The target is a bacterial polyketide cyclase.

Target sequence: MIEIDESCEVRASAQVLWQVITDFDRYADWNPFVIACAADLREGQPIDMKVQLFKHFAQPQRETIFEVNPGVAFRYGLGPGRLGALSSLRSHEVQPRGSDQSLYRSHFRLTGWLAPLTKVWLGQRLEHGFRAMTQALVTQAEALPPPLEPRP

Starting nanobody, numbered sequentially along the chain: QVQLQQSGGGLVQAGGSLRLSCAASGRTGSASAMGWFRQAPGKEREFVGGIPLKTGEITYADSVRGRFTISRDDAKATVYLQMNSLKPEDTAVYYCATVRFVPTRGLFGFTFIWGQGTQVTVSS

Predicted structure:
């Protein structure tokens, strides 16, 4: 099993952070790890990504959206495939931490009998990429202006 | 097509040793990793050990660590599993597999070529 967790405080509201992480068409503008993304954010729909694991090549990746909690979290991955060989889950969560403050959490899990080979092959590259994405997400969200009027 | 021919195996007393071989033939291409797996009767297939062929960093399942060793002979396109200090619970059909990463099929787009399987039986 591979499990990678990231947690980071963000000087932006949970609403702004959610807007950045779910604006998939703009991933190419800020995201050094998922350099292109397209999805209709609804359960059961595909999420299509281009993932920069290697310096000069981005891998295409199609996964399925498992869960959407609007404004709070979404999860996607590969379900258990051929005889449980490999199954993945990636989760993004945003939590309010007061006015113009939030907490970002990212969770990745890879399971199945093929997972030990994947850990040997890709484990450090995945960890590095998720960390780079987290830092870039924070930078992008903190560069946006706060909401004009936090009204009822 | 790549084919894997397994050899070795058989019946051995507890405490004994066996060496399994997995020879690649045909169009071998660039395999990315090799893995050894086993399946006991009525149980799920489980990972035994694996080697990414470019880095050579070997990983073993906890149940075999210190007893089993993976090695390779690139000139013969062959990978070996040396099994020492065998126990009755090591009784299983052992499979080798070559694993090829196919970047156009995604992050986990692996293609597998399996060997035919080799029975290993360890008597008490």
């Amino acid at each position: 099993m591979i499990e990678i967790d990231e947690s980071c405080e963000v000087r932006a509201s949970a609403q702004v952070l959610w807007q950045v992480i779910t604006d998939f068409d703009r991933y190419a503008d800020w995201n050094p790890f998922v350099i292109a993304c397209a999805a209709d954010l609804r359960e059961g729909q595909p999420i299509d990504m281009k993932v920069q694991l290697f310096k000069h090549f981005a891998q295409p990746q199609r996964e399925t959206i498992f869960e959407v909690n609007p404004g709070v979290a979404f999860r996607y991955g590969l379900g258990p495939g051929r005889l449980g060989a490999l199954s993945s889950l990636r989760s993004h969560e945003v939590q309010p931490r007061g006015s113009d403050q939030s907490l970002y959490r990212s969770h990745f899990r890879l399971t199945g009998w093929l997972a030990p080979l994947t850990k040997v092959w890709l484990g450090q590259r995945l960890e590095h990429g998720f960390r780079a994405m987290t830092q870039a997400l924070v930078t992008q969200a903190e560069a946006l202006p706060p909401p004009l009027e936090p009204r009822p | 097509q790549v084919q894997l021919q397994q050899s070795g195996g058989g019946l051995v007393q507890a405490g004994g040793s066996l060496r399994l071989s997995c020879a690649a033939s045909g169009r071998t291409g660039s395999a990315s990793a090799m893995g050894w797996f086993r399946q006991a009767p009525g149980k799920e297939r489980e990972f035994v050990g694996g080697i990414p062929l470019k880095t050579g960093e070997i990983t073993y399942a906890d149940s075999v660590r210190g007893r089993f060793t993976i090695s390779r002979d690139d000139a013969k396109a062959t990978v070996y599993l040396q099994m020492n200090s065998l126990k009755p619970e090591d009784t299983a059909v052992y499979y080798c597999a070559t694993v090829r990463f196919v970047p156009t099929r995604g992050l986990f787009g692996f293609t597998f070529i399996w060997g035919q399987g080799t029975q290993v039986t360890v008597s008490s």

All structures here, and all verdicts on whether a mutation strengthens, weakens or preserves binding, come from computation rather than measurement.

## Variant 1: Phe101Leu

In the binder's CDR3, Phe101 touches the target's Phe54, Gln59 and Trp121. Phe101Leu is predicted to be advantageous and becomes the working design. The pose shifts: leucine keeps Trp121 and gains Leu117 on the same target helix, while the binder loses contact with Val120. A smaller hydrophobic side chain may let the nanobody settle differently against this helix.

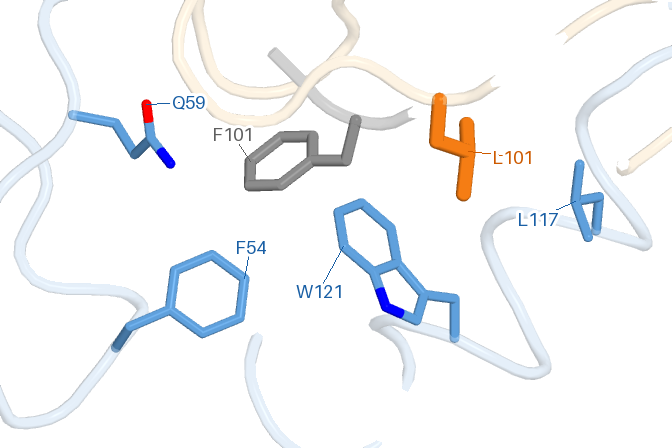
Phe101Leu, with the old side chain gray, the new one orange, and target Phe54, Gln59, Leu117 and Trp121 blue. Throughout, dashed lines are the polar contacts of just the one model drawn; the text counts only contacts that most of the models share.

## Variant 2: Pro52Ile

Pro52, in CDR2, only grazes the target's Trp113, Pro116 and Leu117. With Pro52Ile the nanobody is expected to be a stronger binder, so the mutation is kept. Isoleucine rests against target Leu114 and Leu117, probably because its branched side chain reaches hydrophobic surface that proline's compact ring cannot.

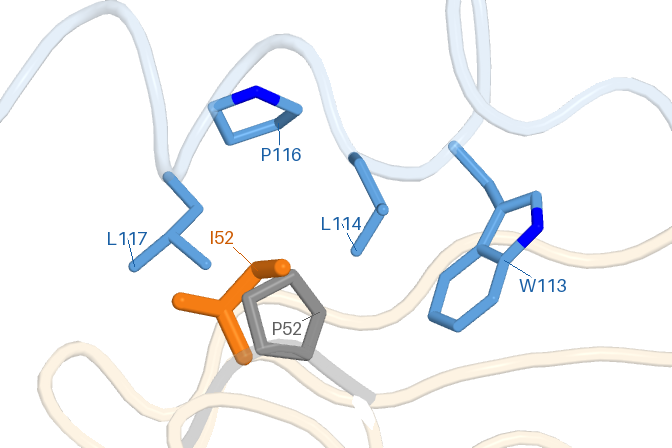
Pro52Ile with target Trp113, Leu114, Pro116 and Leu117.

## Variant 3: Pro103Leu

CDR3's Pro103 lies against target Trp121 and makes a backbone hydrogen bond to Gln59. Pro103Leu is predicted to be tolerated, without a gain, and is not adopted. Leucine keeps the bond and trades Trp121 for Phe54, apparently an even exchange of aromatic partners.

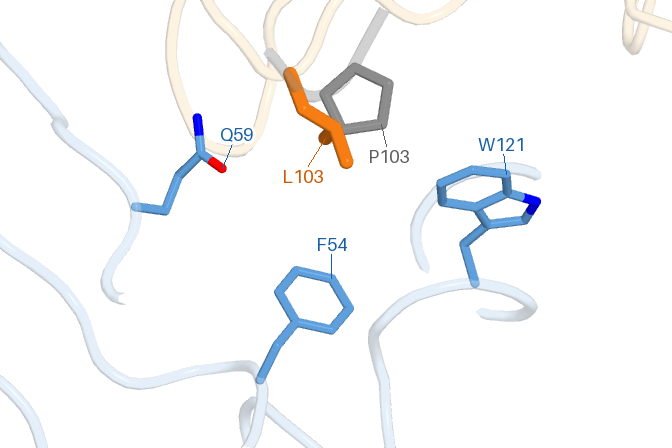
Pro103Leu with target Phe54, Gln59 and Trp121.

## Variant 4: Leu107His

Leu107, also in CDR3, contacts the target's Val51, Leu53, Gln59 and Gln61, with a backbone hydrogen bond to Gln61. Leu107His is predicted to bind about as well, and the working design stays. Histidine gives up these partners for target Leu78 and Leu86, while binder Glu44 gains a salt bridge to target Arg82. Gains and losses may cancel.

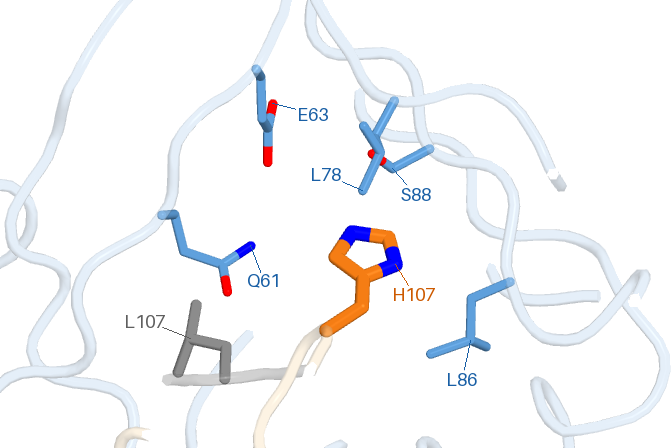
Leu107His, with the old binder overlaid on the new pose, near target Gln61, Glu63, Leu78, Leu86 and Ser88.

## Variant 5: Thr55Ser

Thr55 in CDR2 merely brushes target Val120. Predicted binding is unchanged by Thr55Ser, which is set aside. Serine has no lasting contact, suggesting that threonine's extra methyl group contributes little.

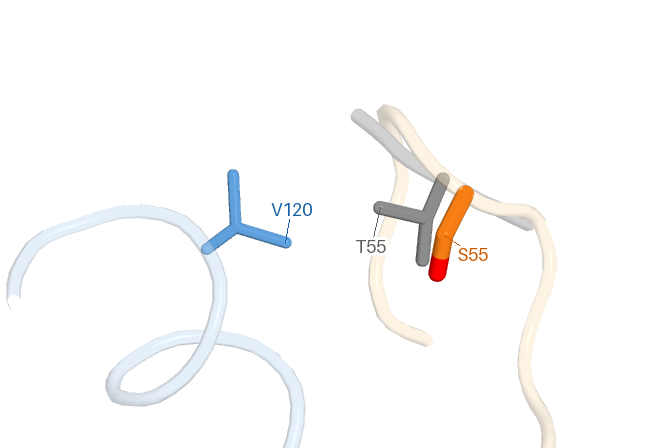
Thr55Ser with target Val120.

## Variant 6: Gly50Pro and Phe112Arg

CDR2's Gly50 lightly touches target Trp113, and CDR3's Phe112 sits against target Leu83. Together, Gly50Pro and Phe112Arg are predicted to be severely damaging and are discarded. Neither new residue holds a steady contact, and binder Phe37 also loses Leu83. Arginine's charge may suit this hydrophobic patch poorly, or proline may strain a backbone that needs glycine's flexibility; the variant cannot separate the two.

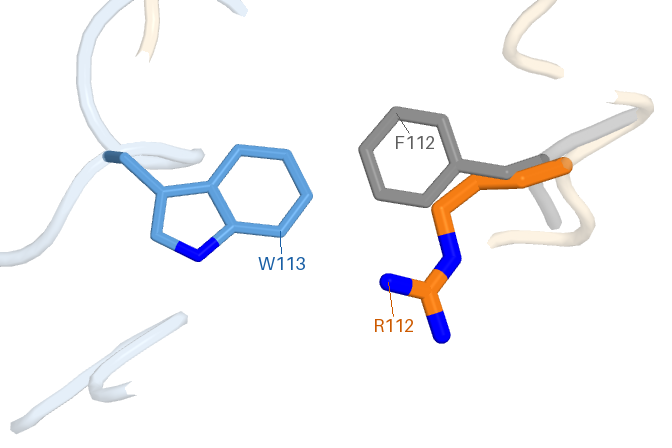
Phe112Arg, with the old binder overlaid on the new pose, and target Trp113.

## Variant 7: Ser32Ile

Ser32, in CDR1, touches target Leu117. Ser32Ile is expected to bind much as before and is not retained. Isoleucine meets the same leucine while binder Leu101 loses it, so the added bulk may simply redistribute the packing.

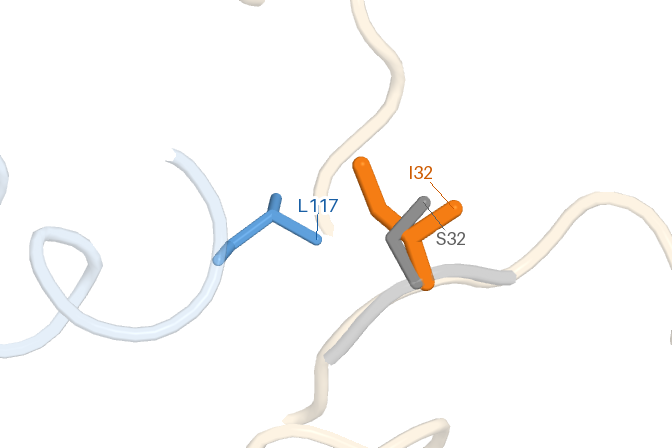
Ser32Ile with target Leu117.

## Variant 8: Phe108Trp

The binder's Phe108, in CDR3, nestles among the target's Leu78, Phe108, Leu110 and Thr118, with a backbone hydrogen bond to Arg82. Phe108Trp is predicted to be neutral, so phenylalanine stays. Tryptophan preserves these contacts, reaches target Leu126 and adds hydrogen bonds to Glu63 and Ser88. The site evidently has room for a larger ring, but the contacts do not explain why it brings no benefit.

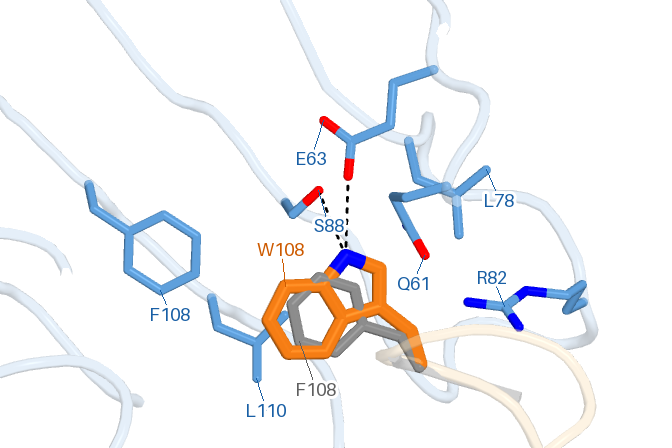
Phe108Trp with target Gln61, Glu63, Leu78, Arg82, Ser88, Phe108 and Leu110.

## Variant 9: Val99Gly and Thr104Gly

Within CDR3, Val99 contacts target Trp113 and Leu114, while Thr104 skims Gln59. The variant with Val99Gly and Thr104Gly is predicted to bind worse and is dropped. Gly99 only brushes target Leu117, and Gly104 stays marginal. Losing valine's hydrophobic contacts is a plausible cause, though the glycines may also loosen the loop.

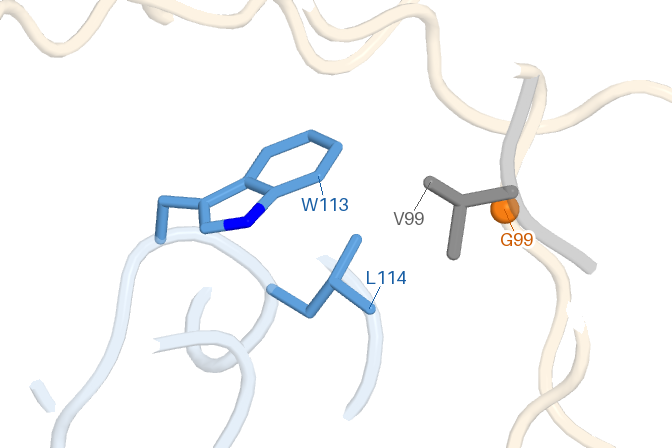
Val99Gly with target Trp113 and Leu114.

## Variant 10: Gly35Trp and Thr104Asp

CDR1's Gly35 makes only slight contact with target Trp113, as does CDR3's Thr104 with Gln59. Combining Gly35Trp and Thr104Asp is predicted to be advantageous, and both enter the working design. Trp35 lies against target Trp113, Leu114 and Leu117 and hydrogen-bonds to the Trp113 backbone. Binder Ile52 shifts from Leu114 toward Pro116, while Asp104 remains peripheral. The indole may fill space that glycine leaves empty, although neither mutation is tested alone.

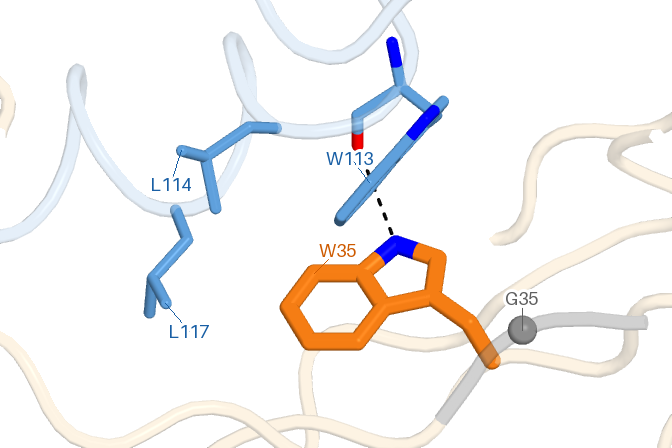
Gly35Trp with target Trp113, Leu114 and Leu117.

## Variant 11: Trp35Gly and Phe110Ile

Trp35Gly removes that indole. It comes with Phe110Ile in CDR3, where phenylalanine contacts target Arg82, Ala85, Trp113 and Leu114 and makes a backbone hydrogen bond to Arg82. The result is expected to be a far weaker binder and is rejected. Gly35 hardly reaches Trp113, and Ile110 retains only its packing with Arg82 and Leu114. Both mutations strip aromatic surface from around target Trp113, so either or both could be responsible.

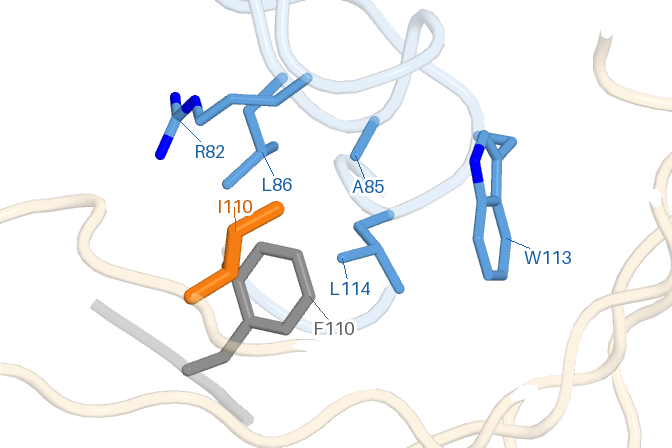
Phe110Ile with target Arg82, Ala85, Leu86, Trp113 and Leu114.

## Variant 12: Leu107Pro

Binder Leu107 now touches target Leu53, Gln59 and Gln61, still hydrogen-bonding to Gln61 through its backbone. Leu107Pro is predicted to be tolerated but is not carried forward. Proline keeps the packing and, lacking a backbone NH, loses the bond. Histidine also does without it, so the bond appears dispensable.

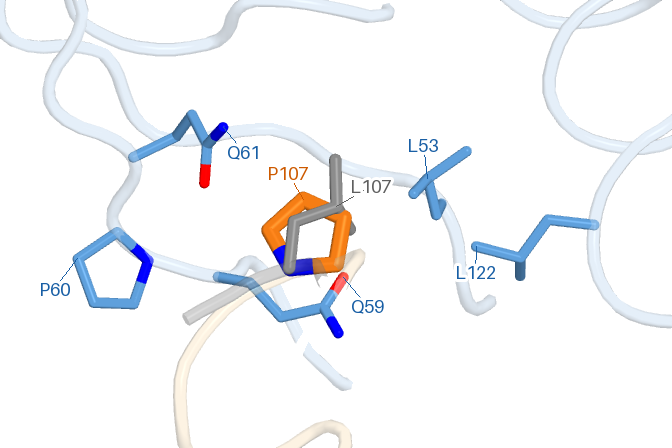
Leu107Pro with target Leu53, Gln59, Pro60, Gln61 and Leu122.

## Variant 13: Ala33Gly

Ala33 in CDR1 rests against target Leu117. Ala33Gly leaves predicted binding about level, and alanine stays. Glycine makes no steady contact, but binder Leu101 picks up Leu117, perhaps compensating.

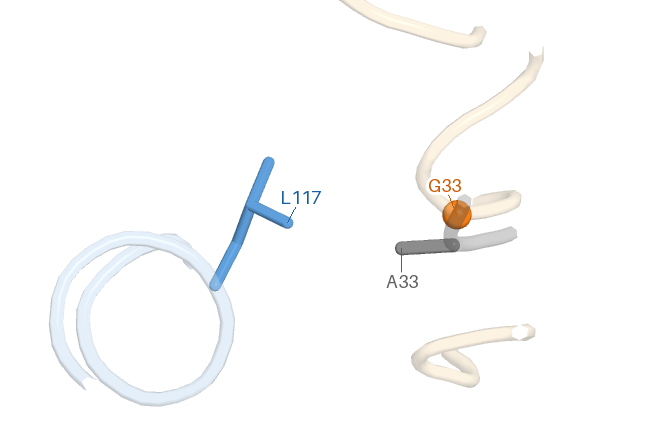
Ala33Gly with target Leu117.

## Variant 14: Pro103Leu

Pro103Leu returns in the updated working design, where proline still touches target Trp121 and hydrogen-bonds to Gln59. It is predicted to bind neither better nor worse and is left out. This time leucine reaches Phe54 while keeping both Trp121 and the bond, suggesting that contact with Phe54 adds little.

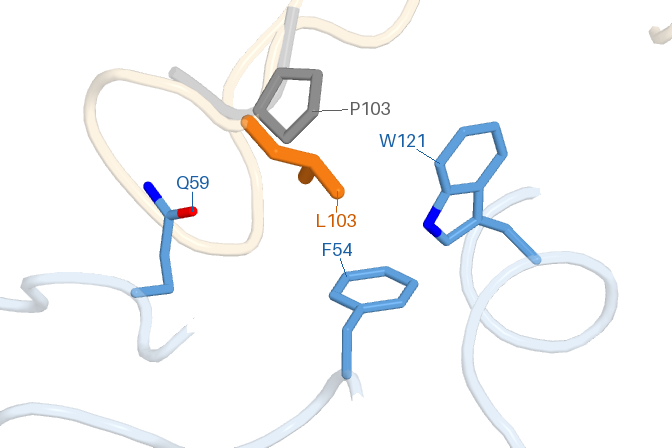
Pro103Leu with target Phe54, Gln59 and Trp121.

## Variant 15: Ser32Asp and Trp35Gly

In CDR1, Ser32 now just grazes target Leu117, while Trp35 engages Trp113, Leu114 and Leu117. Ser32Asp with Trp35Gly is predicted to bind much worse, and the working design stands. Asp32 contacts Leu117, Gly35 scarcely meets Trp113, and binder Phe110 loses Trp113. Both variants that remove Trp35 fare badly, which points toward the tryptophan, though placing aspartate's charge against a leucine could also be costly.

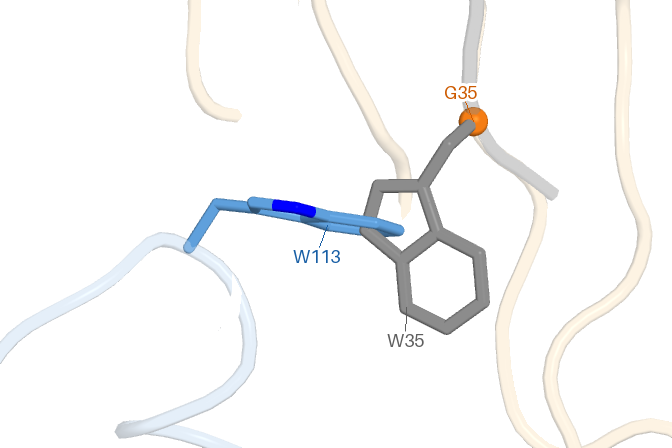
Trp35Gly, with the old binder overlaid on the new pose, and target Trp113.

## The resulting design

The best design is variant 10, carrying Gly35Trp, Pro52Ile, Phe101Leu and Thr104Asp. It is predicted to bind far better than the starting nanobody, with a confidently modelled interface.

Final sequence: QVQLQQSGGGLVQAGGSLRLSCAASGRTGSASAMWWFRQAPGKEREFVGGIILKTGEITYADSVRGRFTISRDDAKATVYLQMNSLKPEDTAVYYCATVRLVPDRGLFGFTFIWGQGTQVTVSS

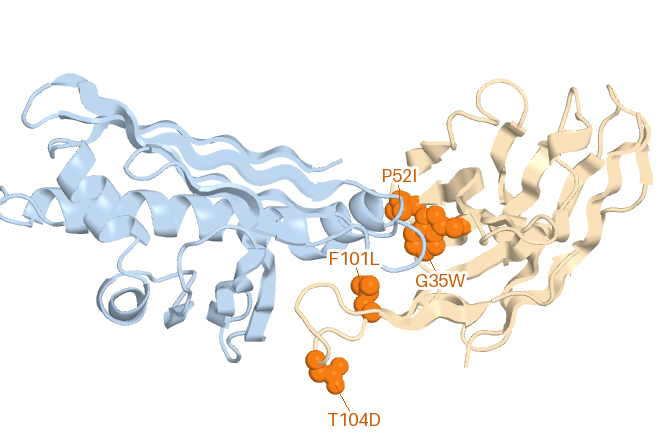
The whole final complex, with the target pale blue, the binder pale orange and side chains that differ from the start as orange spheres.

## What this target wants

The predictions favor hydrophobic coverage of the target's Trp113 and the adjoining helix from Leu114 to Trp121. Aliphatic side chains suit binder positions 52 and 101, where isoleucine and leucine each improve predicted binding alone. Tryptophan at 35, with Val99 and Phe110, also appears favored, though that evidence comes from paired mutations.

Binder Phe37, Phe112 and Trp114 cover target Leu83 in the model. Binder position 108 occupies a largely hydrophobic site by target Leu110 and Thr118 and accepts phenylalanine or tryptophan. Positions 32, 33, 55, 103 and 107 tolerate the single substitutions tried, without predicted gain.

The predictions disfavor the pairs that shrink side chains at 35, 99 or 110, and the combination of proline at 50 with arginine at 112. They favor preserving the close nonpolar fit around target Trp113 and Leu83, while extra contacts elsewhere do not necessarily help.